Nanobody design against an AMP-binding enzyme C-terminal domain

The target, an AMP-binding enzyme C-terminal domain-containing protein from Pseudomonadota: MIISGGYNVYPKEVEDILNELNQIDETAVFGIPDNDLGERVAAAIVMVKNEQFNQVEIETFVNNKLARYKQPRRYVVLDSLPRNTMGKVQKNELRSKFSRP

The starting nanobody (VHH): QVQLQESGGGLVQAGGSLRLSCAASGSKVSAYINGWYRQAPGKQRELLASISNTDITDYADSVKDRFTISRDNAKNTVYLQINSLKPEDTAVYYCNSQRESRRRGLLNYWGQGTQVTVSS

This is the structural model for those sequences.
Amino acid sequence: MIISGGYNVYPKEVEDILNELNQIDETAVFGIPDNDLGERVAAAIVMVKNEQFNQVEIETFVNNKLARYKQPRRYVVLDSLPRNTMGKVQKNELRSKFSRP
Amino acid sequence: QVQLQESGGGLVQAGGSLRLSCAASGSKVSAYINGWYRQAPGKQRELLASISNTDITDYADSVKDRFTISRDNAKNTVYLQINSLKPEDTAVYYCNSQRESRRRGLLNYWGQGTQVTVSS
Repeated sequence: MIISGGYNVYPKEVEDILNELNQIDETAVFGIPDNDLGERVAAAIVMVKNEQFNQVEIETFVNNKLARYKQPRRYVVLDSLPRNTMGKVQKNELRSKFSRP
Repeated sequence: QVQLQESGGGLVQAGGSLRLSCAASGSKVSAYINGWYRQAPGKQRELLASISNTDITDYADSVKDRFTISRDNAKNTVYLQINSLKPEDTAVYYCNSQRESRRRGLLNYWGQGTQVTVSS
């Protein structure tokens, strides 16, 4: 659970919306520190092979489906999501890498 | 299309050591969970060690004090250092690469294996 501006944001709800896009292979939604919100919503995206990342296109889709406070305010494109040996996504590593003031 | 090729097996005396190599082509090992397995004649294939795409490792209890998995991303190669070898370690050793893909399901690739024979 992410707390952004006093609102609860559940990563799975945001991930499920992003995963409706056929050009996206994998998603991980996580919170990063934000001076104004406490946390802001971030999304790590792995594109399907040979698909180009287009942030405006993704944001337009998300804006039609999610309330503004749930929408990712940062997108990062990765070759793969960090996982443990059981295949579980390691969101703590994503927070550590992308949590810059 | 990932292809995996093991090497470094052979005949070794008990107490000895070998370093097994798994060279990958067609994709980066850093995008996969990589593992080493072995299969002795008449037995089920068993997982020995795995390494995640972020260098988290896990070992079977039977080998955790003697075996070490590692990855060299520049050489696109996964290694298994096998120390203090015993006759019961005699088996074919296989490397494996796995990745979950939303569109393609579980991507699961195996090498052909390399024989390790430990003599007393």

The site on the target takes in helix residues N19, E93, L94 and K97, strand residues D25, E26 and V46, and loop residues L21, N22, I24, V48 and D79 through G87. Both chains are numbered sequentially, with no antibody numbering scheme. Every structure and outcome here is computed, and nothing has been measured in a lab. The starting nanobody, which has no reliable modelled placement on the target, is the first lead.

1. Versus the current lead, D58S in CDR2 with E100Q and S101A in CDR3 is predicted to bind worse. The changes remove two negative charges and the hydroxyl at 101. Neither design docks convincingly, so contacts cannot explain the result, and the lead stands.

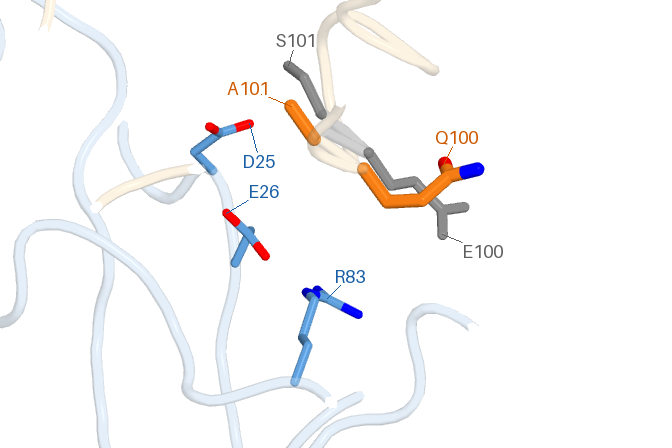
E100Q and S101A with target D25, E26 and R83, showing old side chains in gray, new ones in orange and target residues in blue. Here and below, any dashes link polar atoms that lie close in one sampled model; the text counts only contacts that most of the models share.

2. With D58Y and R99E, the complex is expected to form less readily. CDR2 trades an acid for an aromatic ring, and a CDR3 charge is reversed. A new glutamate might be unwelcome near the site's acidic residues, but without a reliable pose that is a guess. Neither change is kept.

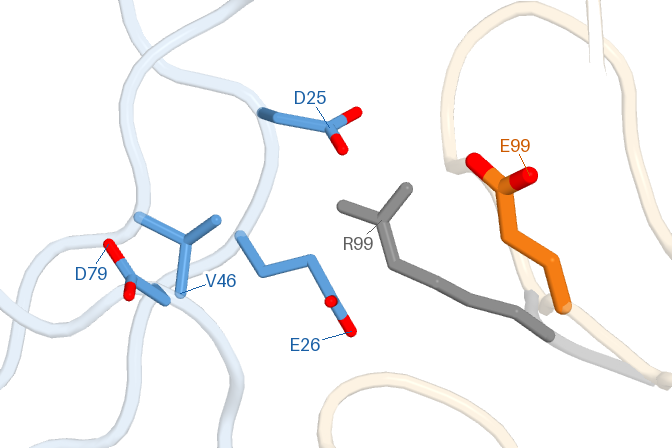
R99E with target D25, E26, V46 and D79.

3. Given R102H in CDR3, predicted binding rises, and this variant becomes the lead. The nanobody now takes a definite position, with H102 resting against target N19 and D25 and hydrogen bonding to their backbones. The compact polar ring appears to suit this arrangement, though there is no earlier pose to compare.

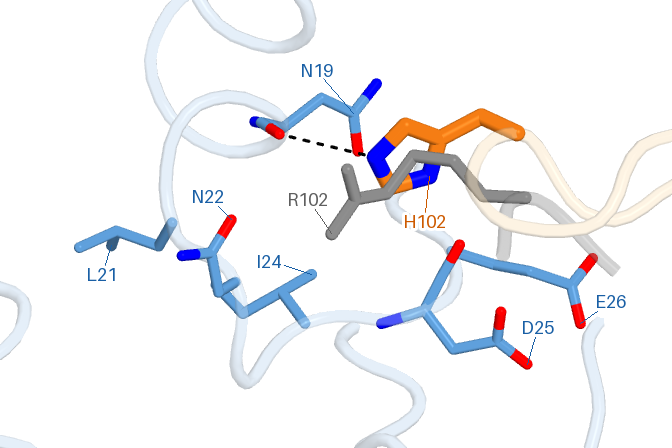
R102H with target N19, I24, D25 and their neighbors.

4. Variant N53S, modelled against the target, shows a large loss in affinity and is dropped. N53 in CDR2 hydrogen bonds to the backbone of target L81 and R83, whereas the serine variant has no dependable placement. Serine is probably too short to make the bonds that this pose relies on.

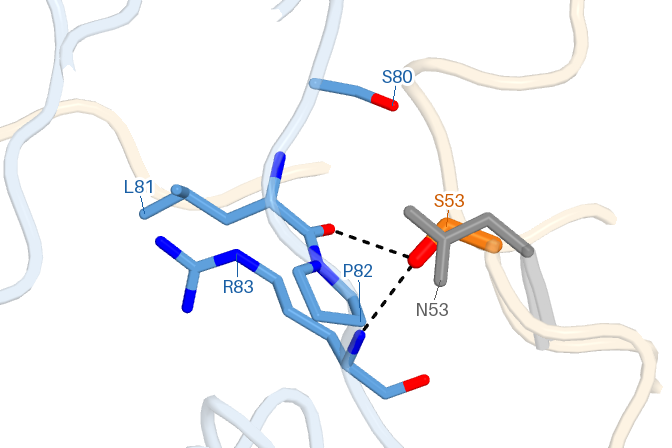
N53S with target S80, L81, P82 and R83.

5. The binder with T54L is predicted to outbind the current lead, and replaces it. This CDR2 position gives up a hydrogen bond to the target's R83 backbone, keeps its packing against P82 and reaches Q90 and E93. The larger nonpolar surface seems to repay the lost bond. Elsewhere, binder I56 gains contact with target T85, and binder R104 forms a salt bridge with target D25.

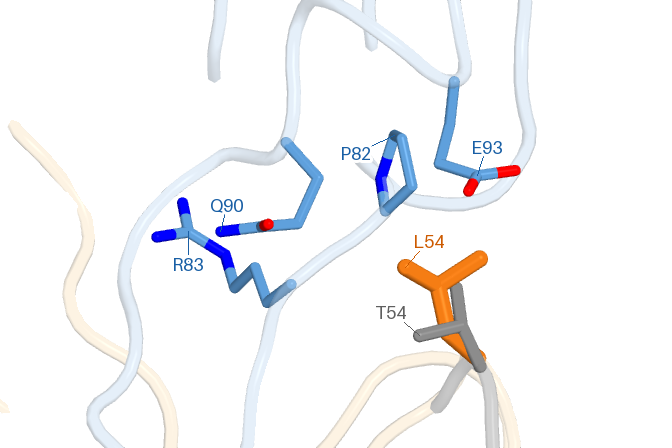
T54L with target P82, R83, Q90 and E93.

6. Compared with the current lead, I56Y in CDR2 binds worse in the prediction. Isoleucine lies against target N84 and T85. Tyrosine keeps N84, trades T85 for Q90 and hydrogen bonds to target E93, while binder K28 loses its salt bridge to target D79. The new bond apparently fails to cover these losses, so I56 stays.

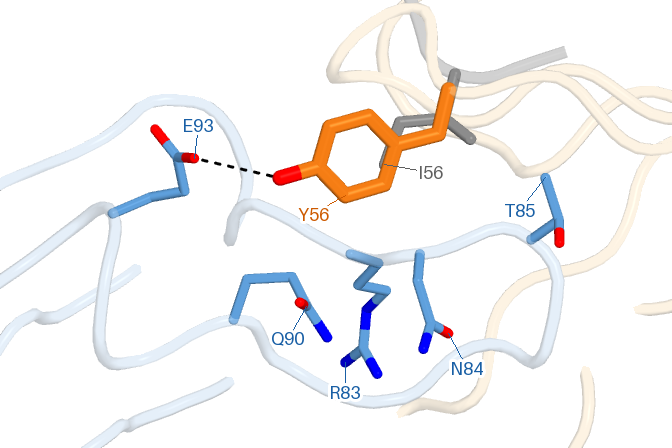
I56Y with target N84, T85, Q90 and E93.

7. With S50H, L54Y and R103L, the modelled complex forms far less readily, and the lead is unchanged. In CDR2, S50 only grazes target T85, and L54 supplies packing. In CDR3, R103 hydrogen bonds to target N22 and to the backbone of N19, L21, N22 and I24, which a leucine side chain cannot do. That could explain why the variant has no settled pose, but so could the two new rings.

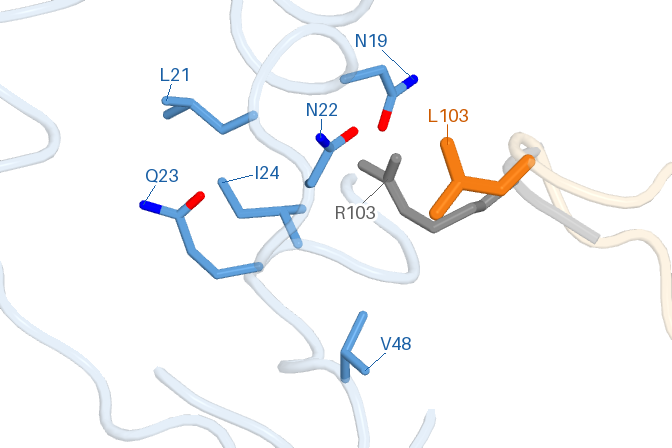
R103L with target N19, L21, N22 and I24.

8. Given E100G and R103F in CDR3, predicted binding drops sharply, and both are set aside. E100 only brushes target E26 and R83, while R103 holds the hydrogen-bond network just described. The variant cannot be placed reliably. Losing that network is a plausible cause in this pose, although glycine may also loosen the loop.

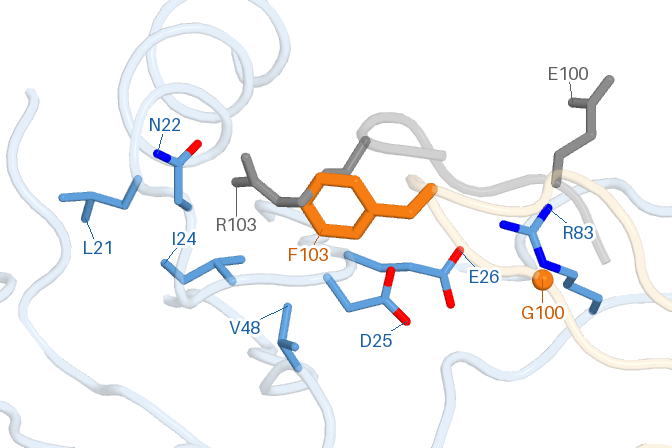
R103F and E100G with target N22, D25, E26, V48 and R83.

9. Variant L54F, R99H and R103L shows a predicted loss in affinity and is not kept. Besides removing R103, it replaces the leucine against target P82 and the CDR3 arginine that forms salt bridges with target D25 and E26. Mostly neutral histidine is a poor substitute for that charge. No clear pose emerges, and the three effects cannot be separated.

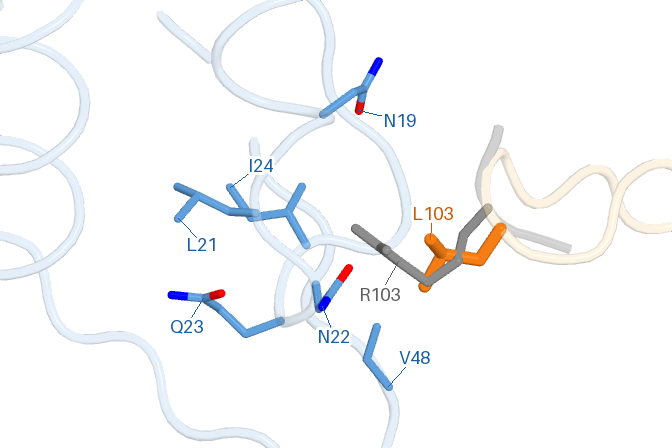
R103L with target N19, L21, N22, Q23, I24 and V48.

10. The binder with I33T and N53S is expected to fall far short of the current lead, which stays. I33 in CDR1 lies against target T85, and binder N53 hydrogen bonds to target S80 and the L81 and R83 backbone. The variant loses its defined placement. Since N53S did the same alone, this says little about threonine at 33.

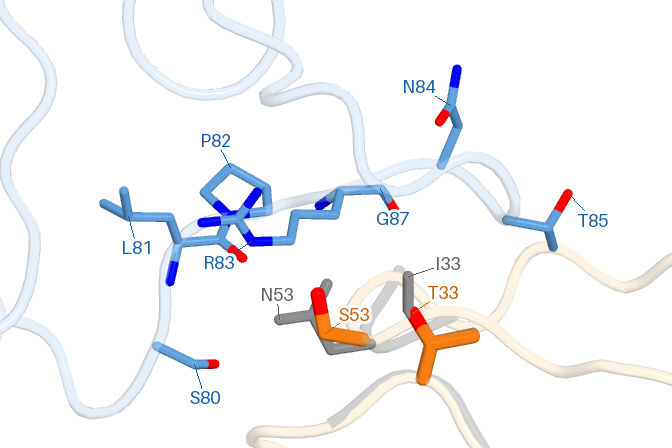
N53S and I33T, laid onto the earlier design's pose, with target S80 through T85 and G87.

11. Versus the current lead, I33T, E100G and H102R together are predicted to bind far better, and all three carry forward. The pose shifts. T33 now sits against target R83 and hydrogen bonds to its backbone, while G100 remains marginal. Where H102 was only touching target N19, the restored arginine bonds to the backbone of target N19, I24 and D25. Binder S52 leaves target R83, N84 and T85 to bond with E93, binder A31 bonds to target S80, and framework L47 meets target T85. Histidine was favored earlier, so arginine's value probably depends on the accompanying changes and the new pose.

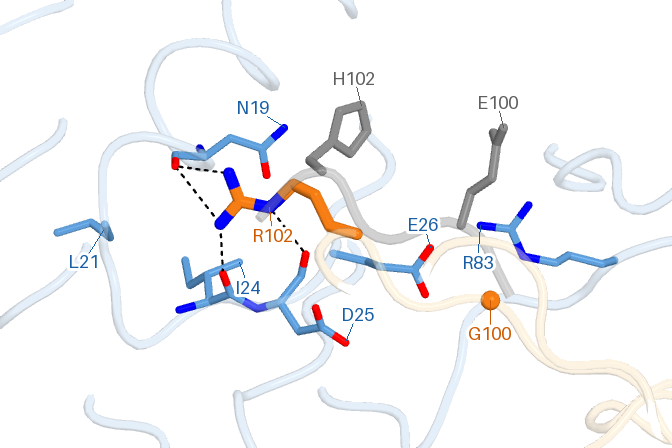
H102R and E100G with target N19, I24, D25, E26 and R83.

12. With S52I and L106S, the complex is predicted to form less readily, so the lead holds. Isoleucine in CDR2 loses the hydrogen bond to target E93 and only skims the nearby surface. Serine in CDR3 loses leucine's packing against target G87. Either loss could matter, and new contacts from binder R99 and R103 evidently do not compensate.

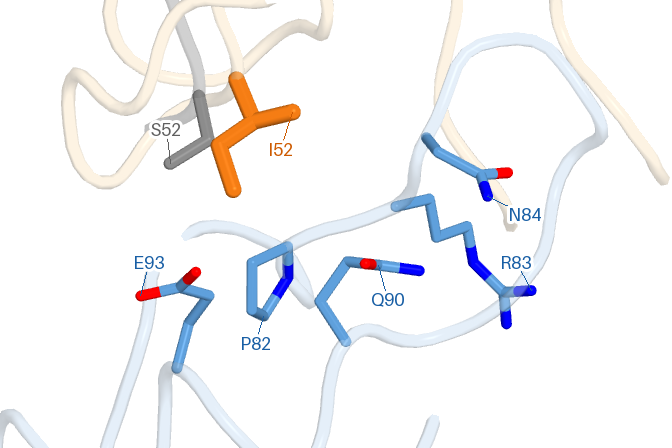
S52I with target P82, R83, N84, Q90 and E93.

13. Given T33V, computed binding drops steeply, and T33 stays. Valine is about the same size as threonine and still lies against target R83, but it has a methyl in place of the hydroxyl and cannot bond to the backbone. This clean comparison points to that hydrogen bond as a key part of the shifted interface.

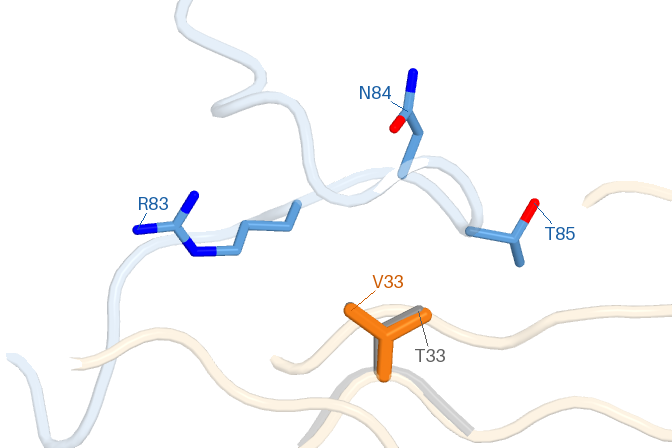
T33V with target R83, N84 and T85.

14. Variant T33Y and R102N shows a large predicted loss in affinity and is discarded. It has no trustworthy pose. Tyrosine is probably too long to put its hydroxyl where threonine does, and asparagine too short to span target N19, I24 and D25 as arginine does. Either could be responsible.

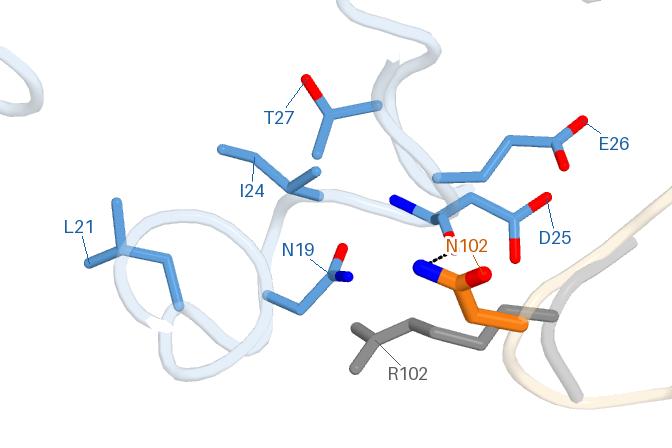
R102N with target N19, L21, I24 and D25.

15. The binder with S52Y is predicted to underperform the current lead by a wide margin. Serine hydrogen bonds to target E93, whereas the tyrosine variant no longer docks convincingly. Both have a hydroxyl, so the ring's bulk or reach is the likely problem. S52 is retained.

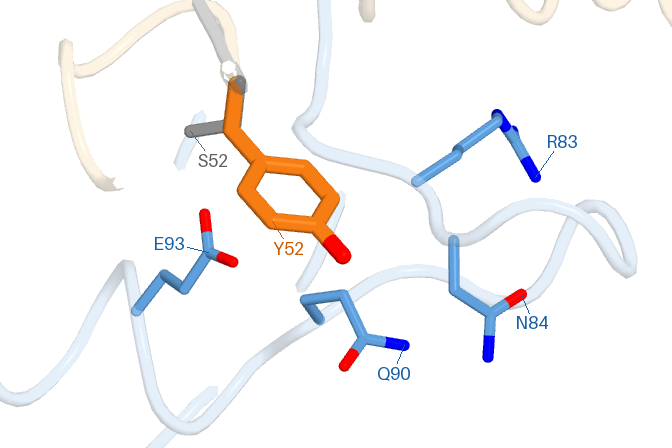
S52Y with target R83, N84, Q90 and E93.

16. Versus the current lead, A31V in CDR1 is expected to bind about equally well. Both residues bond to target S80 through their own backbone, which may be why the side chain matters little. Binder Q98 trades packing against target T85 for a bond to the target's G87 backbone. The lead keeps alanine.

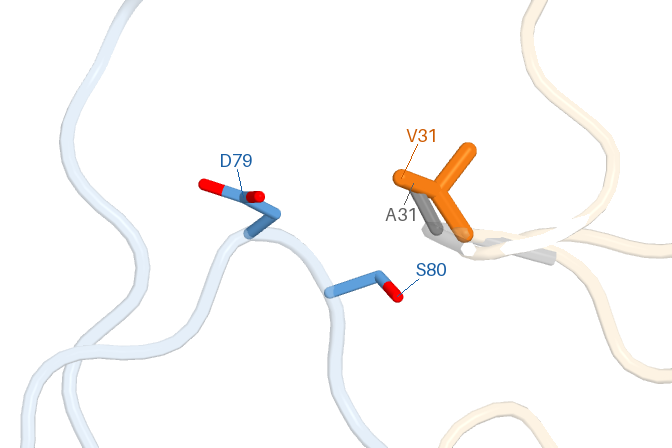
A31V with target D79 and S80.

17. With N53S and R103F, the modelled complex forms more readily, and both changes are kept. S53 gives up asparagine's hydrogen bonds to target S80 and makes only glancing contact. R103 hardly reaches target D25 in this lead, whereas F103 lies against target D25 and V48. Binder R102 also gains bonds to the backbone of target L21 and D25. Both changes appeared in much poorer variants before the pose shifted. Plausibly, R103 now has no network to lose and T33 has taken over N53's bond to target R83, but neither change is tested alone here.

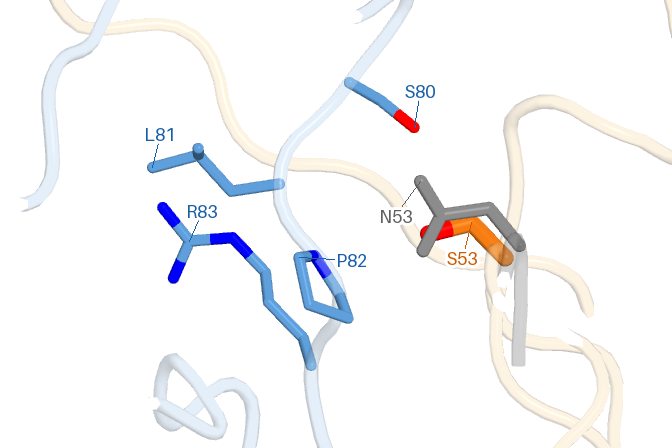
N53S with target S80, L81, P82 and R83.

Variant 17 is the best design overall, with a confidently modelled interface and far better predicted binding than the start. It carries I33T, N53S, T54L, E100G and R103F, with position 102 back at arginine.

Its sequence: QVQLQESGGGLVQAGGSLRLSCAASGSKVSAYTNGWYRQAPGKQRELLASISSLDITDYADSVKDRFTISRDNAKNTVYLQINSLKPEDTAVYYCNSQRGSRFRGLLNYWGQGTQVTVSS

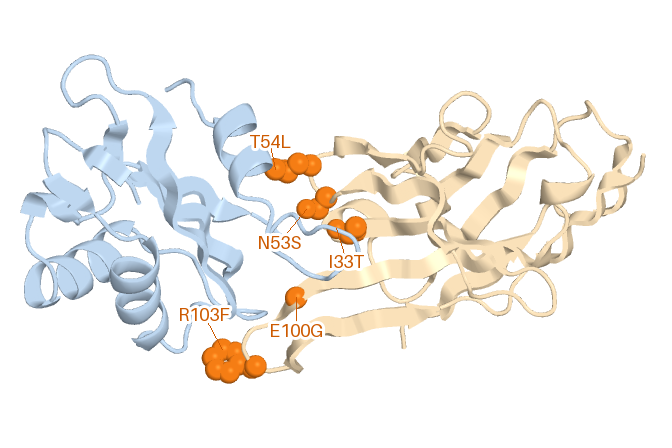
The final complex, with the target in pale blue, the binder in pale orange and side chains that differ from the start as orange spheres.

For this target, the predictions favor a binder that hydrogen bonds to exposed backbone. The best-supported case is threonine at binder position 33, bonding to target R83. In the final pose, arginine at 102 engages the backbone of target N19, L21, I24 and D25, while a small hydroxyl side chain at 52 serves target E93.

Around these bonds, the predictions favor nonpolar packing: leucine at 54 against target P82, E93, L94 and K97, isoleucine over tyrosine at 56 and, alongside S53, phenylalanine at 103 against target D25 and V48. Binder K28 pairs with target D79, and binder L47 and L106 cover target T85 and G87, though no variant isolates their contributions.

The predictions argue against removing the hydroxyl at 33 or putting a bulky residue at 52. They also discourage replacing N53 or R103 in the earlier pose, where both anchor to target backbone, so check what a side chain does in the current pose before changing it.